User: The target is an archaeal glutaredoxin: MYNPVTAHDTAMAEIDLYDRPDCPYSKRVRRVLDVLSVDYEETIVPSDKDDRDELESLTGQRGVPVIIDDNHPNGLSGSGDIADYIKTNYE
The starting antibody Fv is: VH: QVHLEESGGGLVKPGGSLRLSCVASGFTFSSSRMSWIRQAPGKGLEWLSYIRGSGSSTSNADSMKGRFTISRDNARSSLYLQVHSLRVEDTAVYYCARYLRYSGKRITSLDHWGQGTLVTVSS VL: QSALTQPPSASGTPGQRVTISCSGSSSKIFDQPIHWYQQLPGTAPKLLIYSNDKRPSGVPDRFSGSRSGTSASLAISGLRSEDEADYYCAAKNFVTLAGVFGTGTKVTVL

In silico complex, binder last:
């Protein structure tokens, strides 16, 4: 079952979220996205940071959460910065 | 009433080229990520390529080796796969498919598929 | 060469429970949610289970998915003749963001 995105659809780029299920910083970002009904695609990164070469190539760093959208093609890191960004640009 | 219809398949000689098309209806095409998948006769499913809803980025399976190019025209609700330097082993049914969206989240599963277009590569 | 391995076949008689395993050795693929597709003879695949254990609308509850560690499983309870099909597990490739399909399992109803 699909839920259409109702807020800022025409102004929003597609969000890719790189995270881990039990990371509390990632959980904060998922909560903000879910509350604001902002579309995202989740990609779970390996639990061992040493296995995240591809994330480092994409974003210049190995930590999560990271989002990628058309405004941040090389990623925006930090759960607080991400939450603020989503609230400002996708609300 | 989501519908995807592939076309552009057919019989082609080795070394030839084809442009496969997929016309979408019944949903907001420009918001949907899409993929091409193929299946050789009697074989399993093989993912080929992926494209974001905007078309801003794409990804291809290593087996493509630069011979296949995915693109989209959101004004025409159409997805394309340009295939070059065709080989006998490229003989397959080619499907387009869209990614599921659920509760504001895109899920990496393919919830609607076209019926496929057959490409036969033979001398 | 698939990162997701399935048994090539499984069989049962009507009413039985059949399970299909899906296993992988790569954390870059198998850490992702597992999806399942049904392909009836001569037709396009159809999404059967997504995100390990969720059923799309219209899929009977006799189909269920589960996951434990590096293994996922599709179960078909109350097997029916119309369940004779090929079944594929799938996941996202972390590197390419594309899908990877399992090797496929042909289910035969005896």
């Amino acid at each position: 079952m699909y839920n259409p995105v109702t807020a800022h659809d025409t102004a929003m780029a597609e969000i890719d979220l790189y995270d881990r299920p039990d990371c509390p910083y990632s959980k904060r970002v998922r909560r903000v996205l879910d509350v604001l009904s902002v579309d995202y695609e989740e990609t779970i990164v390996p639990s061992d940071k040493d296995d995240r070469d591809e994330l480092e190539s994409l974003t210049g760093q190995r930590g999560v959460p990271v989002i990628i959208d058309d405004n941040h093609p090389n990623g925006l890191s930090g759960s607080g910065d991400i939450a603020d960004y989503i609230k400002t640009n996708y609300e | 009433q989501v519908h995807l219809e592939e076309s552009g398949g057919g019989l082609v000689k080795p070394g030839g080229s084809l442009r496969l098309s997929c016309v979408a209806s019944g949903f907001t095409f420009s918001s949907s990520r899409m993929s091409w998948i193929r299946q050789a006769p009697g074989k399993g499913l093989e993912w080929l390529s992926y494209i974001r809803g905007s078309g801003s980025s794409t990804s291809n399976a290593d087996s493509m080796k630069g011979r296949f190019t995915i693109s989209r025209d959101n004004a025409r609700s159409s997805l394309y796969l340009q295939v070059h330097s065709l080989r006998v082993e490229d003989t397959a049914v080619y499907y387009c498919a869209r990614y599921l969206r659920y509760s504001g989240k895109r899920i990496t599963s393919l919830d609607h598929w076209g019926q496929g277009t057959l490409v036969t590569v033979s001398s | 060469q698939s990162a997701l391995t399935q048994p090539p076949s499984a069989s049962g008689t009507p009413g039985q429970r059949v399970t299909i395993s899906c296993s992988g050795s790569s954390s870059k693929i198998f850490d992702q949610p597992i999806h399942w597709y049904q392909q009836l003879p001569g037709t396009a695949p159809k999404l059967l289970i997504y995100s390990n254990d969720k059923r799309p609308s219209g899929v009977p509850d006799r189909f269920s998915g589960s996951r434990s560690g590096t293994s996922a499983s599709l179960a078909i309870s109350g097997l029916r003749s119309e369940d004779e099909a090929d079944y594929y597990c799938a996941a996202k490739n972390f590197v390419t963001l594309a899908g990877v399909f399992g090797t496929g399992t042909k289910v035969t109803v005896l």
Where do they meet?

Reply: The Fv is modelled on an acidic surface around the target's Asp16 and Glu41 strands. Nothing here is measured; both structures and outcomes are computed predictions. Numbering is sequential along each chain, and residues without a heavy-chain or light-chain label are the target's.

User: What do heavy-chain S56D and G104A do with light-chain Q32H and L97F?

Reply: Originally the serine hydrogen-bonds to Asp70, the glycine to the Asp39 and Tyr40 backbone, and the glutamine to Ile44's backbone; the leucine grazes Tyr18 and Thr43. The design is predicted to bind much worse. No reliable pose emerges, though aspartate may repel Asp70.

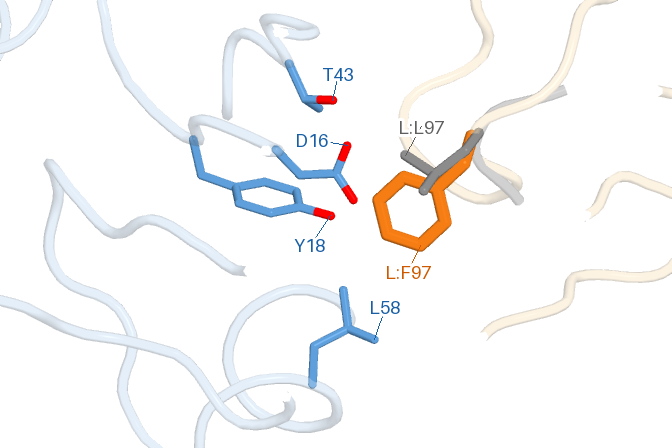
Light-chain L97F (old side chain gray, new orange) with target Asp16, Tyr18, Thr43 and Leu58 (blue). Each close-up shows one of several predicted models, with close polar atoms joined by dashes; the text counts only contacts that most of the models share.

User: And heavy-chain Y50D with L100T?

Reply: The tyrosine hydrogen-bonds to Glu41; the leucine has no stable contact. This pair is predicted to be strongly deleterious. The pose is uncertain, but an acid facing Glu41 is a plausible cause.

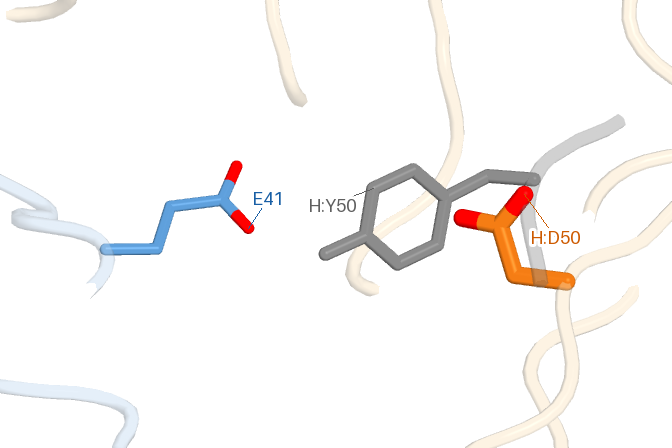
Heavy-chain Y50D with target Glu41.

User: What about heavy-chain K105R and R106W with light-chain N93D and V95P?

Reply: The lysine salt-bridges Glu42, the arginine salt-bridges Asp39, the valine touches Glu54, and the asparagine is uninvolved. Binding is predicted to weaken. Tryptophan lies against Tyr40 and Glu41, but both bridges vanish, as does another to Arg20, which together may explain the loss.

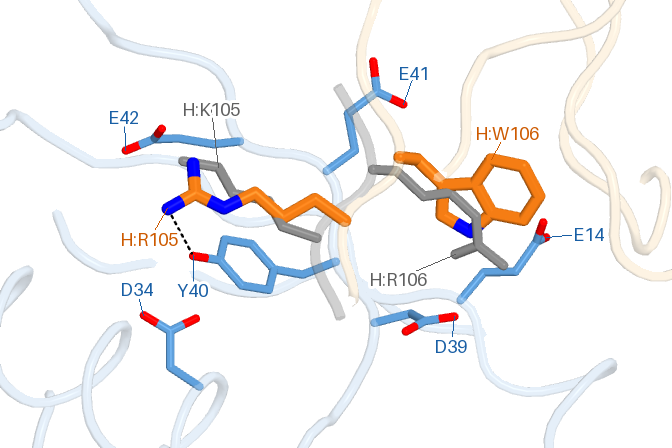
Heavy-chain R106W and K105R with target Asp39, Tyr40, Glu41 and Glu42.

User: Heavy-chain H112W with light-chain K92T?

Reply: Only the lysine engages the target, salt-bridging Glu41 and hydrogen-bonding to Thr43. Much worse binding is predicted. The pose shifts and neither new residue holds a contact; threonine probably lacks the necessary reach and charge.

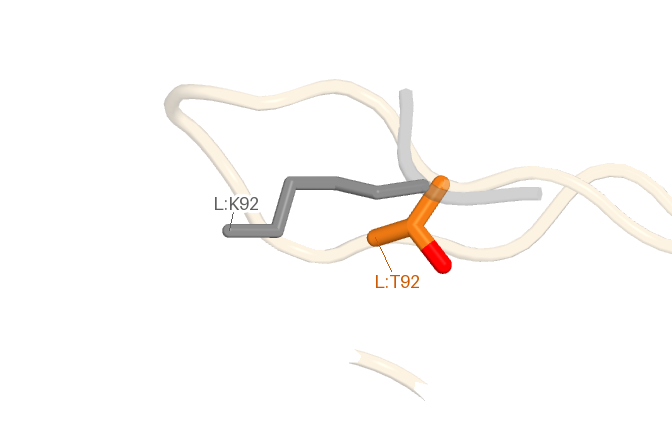
Light-chain K92T, with the old binder laid onto the new pose.

User: How do heavy-chain S57P, S103N and K105R fare with light-chain D31Y?

Reply: The serines lack lasting contacts, while the lysine pairs with Glu42 and the aspartate with Arg20. The combination is predicted to be deleterious. Tyrosine trades the Arg20 bridge for contact with Ile44 and Pro46. The new arginine keeps Glu42 but approaches Arg30, possibly causing repulsion.

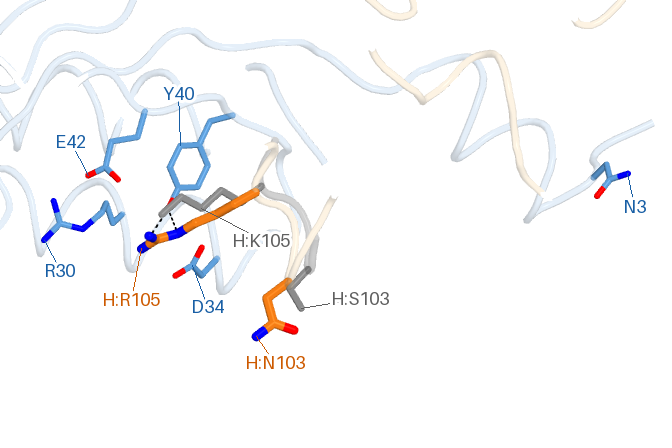
Heavy-chain K105R and S103N with target Arg30, Tyr40 and Glu42.

User: Heavy-chain R52F and R106E?

Reply: The first arginine bridges Asp16 and Asp70, the second Asp39. These changes are predicted to weaken binding greatly. The complex cannot be placed reliably; removing two positive charges and adding a negative one likely suits this acidic surface poorly.

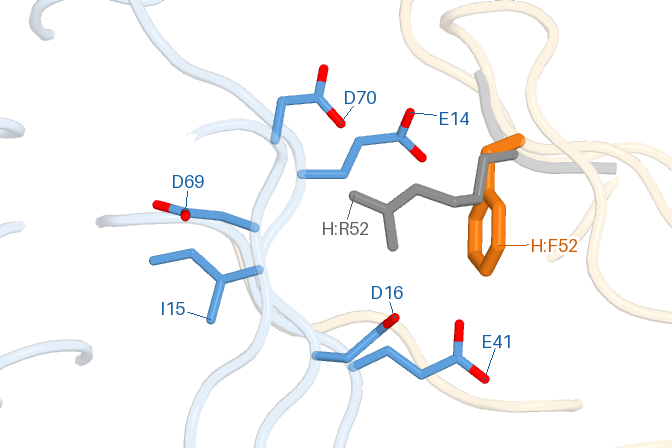
Heavy-chain R52F laid onto the earlier pose, with target Glu14, Asp16 and Asp70.

User: What does light-chain K92F do alone?

Reply: It replaces the lysine holding Glu41 and Thr43, and is predicted to be strongly deleterious. No dependable pose remains. Together with the threonine design, this suggests the charged amine matters and bulk cannot replace it.

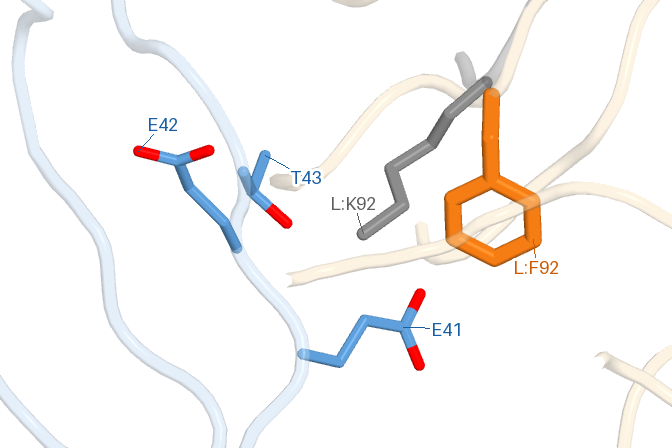
Light-chain K92F laid onto the earlier pose, with target Glu41, Glu42 and Thr43.

User: Heavy-chain Y50Q and G53L with light-chain P33V and F94L?

Reply: The tyrosine bonds to Glu41 and the glycine backbone to Glu14. The proline brushes Ile44, and the phenylalanine covers Tyr18, Thr43, Val45, Pro46 and Glu54. This design is predicted to bind far worse. Losing both aromatic rings may matter, but without a trustworthy pose the cause stays open.

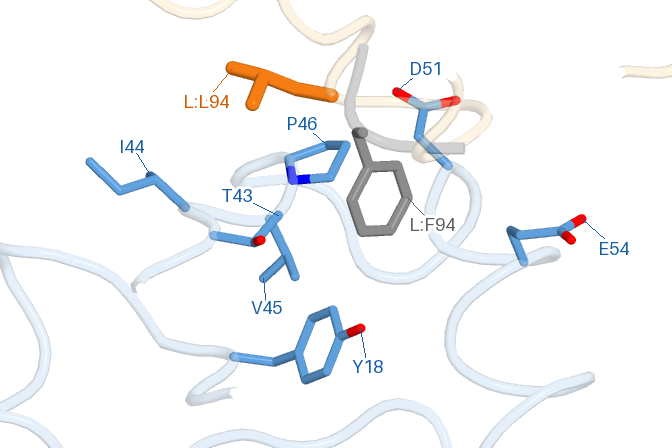
Light-chain F94L with target Tyr18, Thr43, Val45 and Glu54.

User: And heavy-chain R33I with S54H?

Reply: The arginine bridges Glu14, Asp16 and Glu41, and the serine backbone bonds to Glu14. The pair is predicted to be neutral, so the start remains the current lead. Isoleucine makes little contact, but histidine meets Met12 and Glu14, and heavy-chain Arg52 switches from Asp70 to Glu41, perhaps compensating.

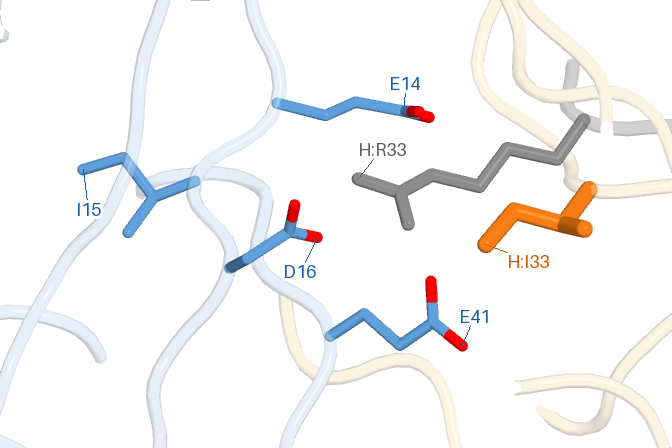
Heavy-chain R33I with target Glu14, Asp16 and Glu41.

User: Heavy-chain Y50D by itself?

Reply: Without the tyrosine's hydrogen bond to Glu41, the design is predicted to bind worse. Aspartate finds no partner and the pose moves, consistent with repulsion between acids. The drop is smaller than with heavy-chain L100T included, suggesting that change also costs something.

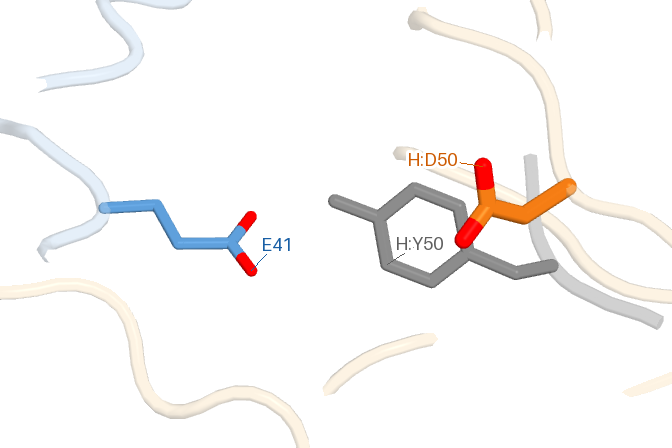
Heavy-chain Y50D with target Glu41.

User: What about heavy-chain R52N, S54I, L100F and Y102F?

Reply: The arginine holds Glu14, Asp16 and Asp70, the serine bonds to Glu14, and the others lack steady partners. Binding is predicted to weaken sharply. With the pose unresolved, the lost arginine bridges are only a suspected cause.

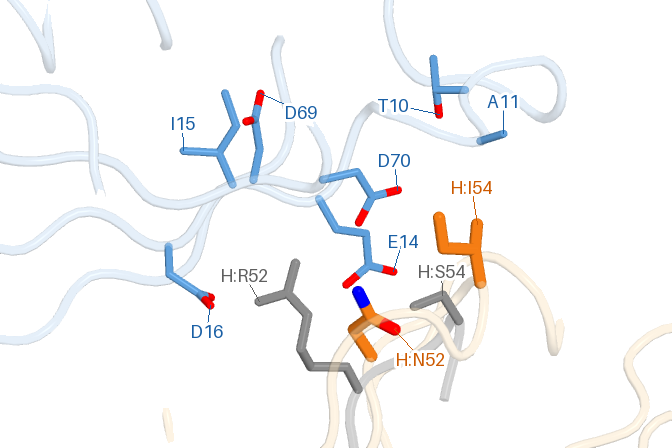
Heavy-chain R52N and S54I with target Glu14, Asp16 and Asp70.

User: Heavy-chain G104N with light-chain D31Y?

Reply: The glycine makes backbone bonds with Asp39 and Tyr40; the aspartate bridges Arg20. This design is predicted to bind better and becomes the current lead. Asparagine keeps the Tyr40 bond and adds hydrogen bonds to Asp34 and the Leu33 and Val38 backbone, while tyrosine rests on Pro46. The amide's network plausibly helps, although neither change is isolated.

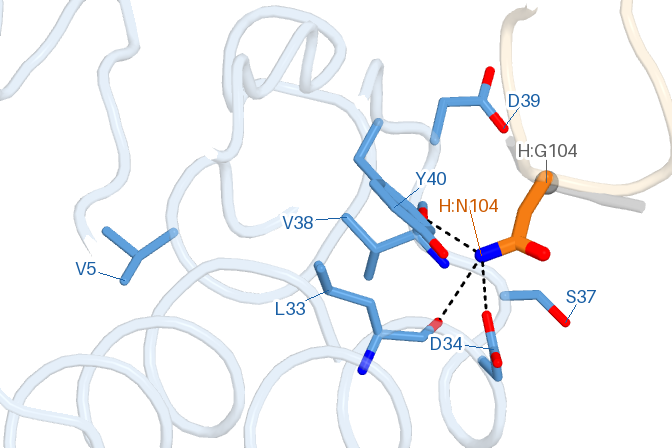
Heavy-chain G104N with target Leu33, Asp34, Val38 and Tyr40.

User: Heavy-chain R101S and N104G with light-chain Y31L and Q32N?

Reply: The arginine bridges Asp39, the asparagine makes that network, the tyrosine touches Pro46, and the glutamine bonds to Ile44. The predicted effect is neutral, and the current lead stays. The bridge and the amide's network disappear, but leucine spreads over Ile44, Val45 and Pro46, and the new asparagine keeps Ile44 while touching Thr43, possibly offsetting the losses.

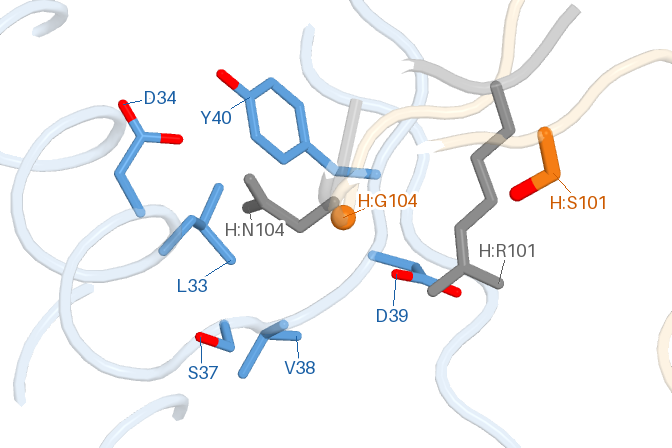
Heavy-chain N104G and R101S with target Asp34, Asp39 and Tyr40.

User: What does heavy-chain Y99R do?

Reply: The tyrosine has no persistent target contact. The change is predicted to be beneficial and is carried forward. Arginine lies against Glu41 and salt-bridges it, likely because it offers both length and positive charge. That apparently outweighs heavy-chain Lys105 losing Glu42.

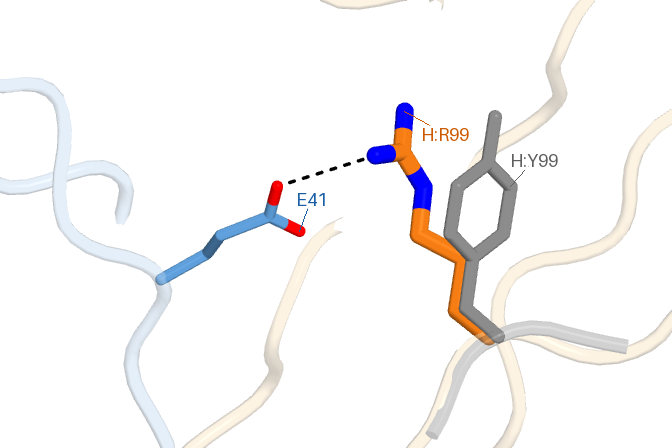
Heavy-chain Y99R with target Glu41.

User: Heavy-chain R101K with light-chain F94M?

Reply: The arginine touches Met12 and bridges Asp39; the phenylalanine contacts Tyr18, Thr43, Val45 and Glu54. Predicted binding is about unchanged, so neither change is kept. Lysine preserves the bridge and methionine exchanges Val45 for Leu55, suggesting similar chemistry suffices at both positions.

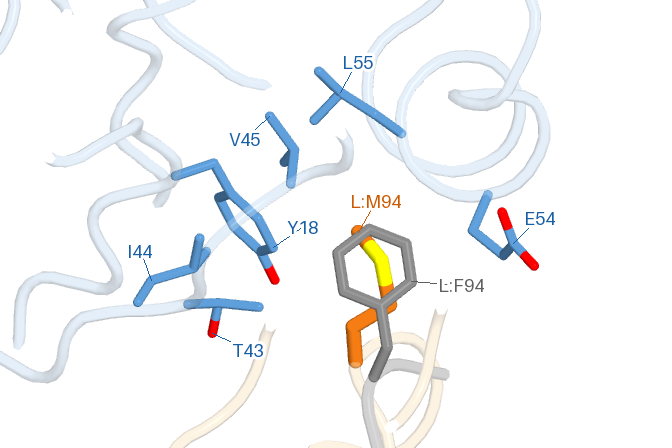
Light-chain F94M with target Tyr18, Thr43, Glu54 and Leu55.

User: And heavy-chain G53L, R101K and R106W with light-chain S27R?

Reply: The glycine backbone bonds to Glu14, both arginines bridge Asp39, and the serine has no regular partner. The set is predicted to strengthen binding and becomes the current lead. Leucine adds packing against Glu14, lysine retains Asp39, tryptophan covers Tyr40 and Glu41 while keeping the Tyr40 backbone bond, and the new arginine bridges Asp51. Added packing and the new bridge may share the credit. The leucine and tryptophan also occur in designs predicted to bind worse, so context seems important.

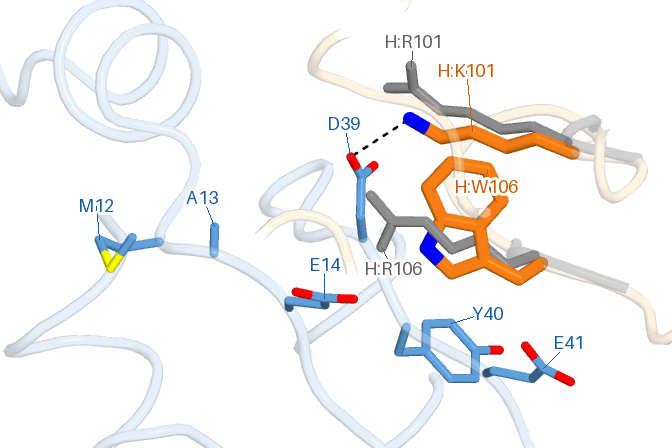
Heavy-chain R106W and R101K with target Asp39, Tyr40 and Glu41.

User: Heavy-chain K101T?

Reply: The lysine rests against Asp39 and salt-bridges it. Replacing it is predicted to weaken binding. Threonine holds no contact, and heavy-chain Arg52 loses Asp70. The earlier design with serine here may have been cushioned by its other changes, or by heavy-chain Arg106 still being available to Asp39.

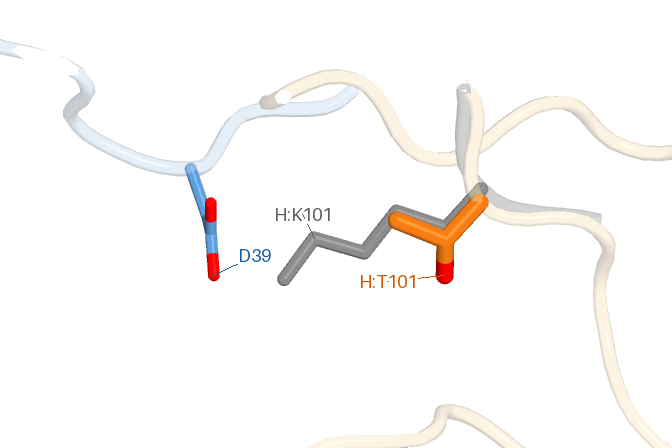
Heavy-chain K101T with target Asp39.

User: Which design is best overall?

Reply: The one carrying heavy-chain G53L, Y99R, R101K, G104N and R106W with light-chain S27R and D31Y, which is predicted to bind far better than the start. Its sequence is: VH: QVHLEESGGGLVKPGGSLRLSCVASGFTFSSSRMSWIRQAPGKGLEWLSYIRLSGSSTSNADSMKGRFTISRDNARSSLYLQVHSLRVEDTAVYYCARRLKYSNKWITSLDHWGQGTLVTVSS VL: QSALTQPPSASGTPGQRVTISCSGSSRKIFYQPIHWYQQLPGTAPKLLIYSNDKRPSGVPDRFSGSRSGTSASLAISGLRSEDEADYYCAAKNFVTLAGVFGTGTKVTVL

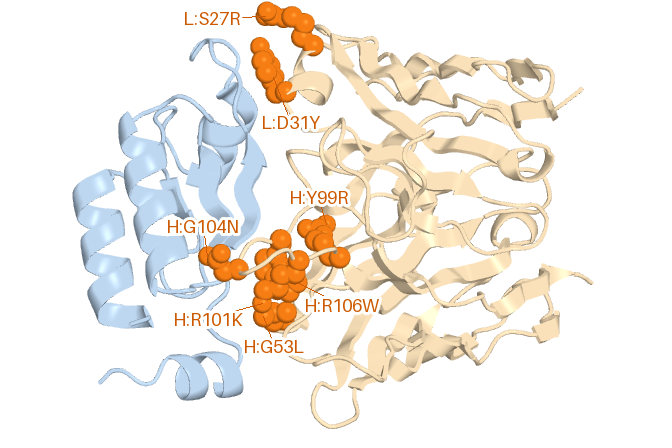
The final complex, target pale blue and binder pale orange, with changed side chains as orange spheres.

User: What does this target want from a binder?

Reply: The predictions favor long, positive side chains facing its acids: light-chain Lys92 and heavy-chain Arg99 at Glu41, and heavy-chain Lys101 at Asp39, each supported by a single change. Heavy-chain Arg52 and the seemingly more replaceable heavy-chain Arg33 cover Glu14 and Asp16, while light-chain Arg27 and Lys28 meet the target's Asp51 and Glu54.

Less conclusively, they favor a hydrogen-bonding amide at heavy-chain 104, backbone pairing with Tyr40 from heavy-chain 104 and 106, and phenylalanine or methionine at light-chain 94 against Tyr18. They disfavor adding acids near the target's own, particularly in place of heavy-chain Tyr50, and removing positive charges without compensating contacts.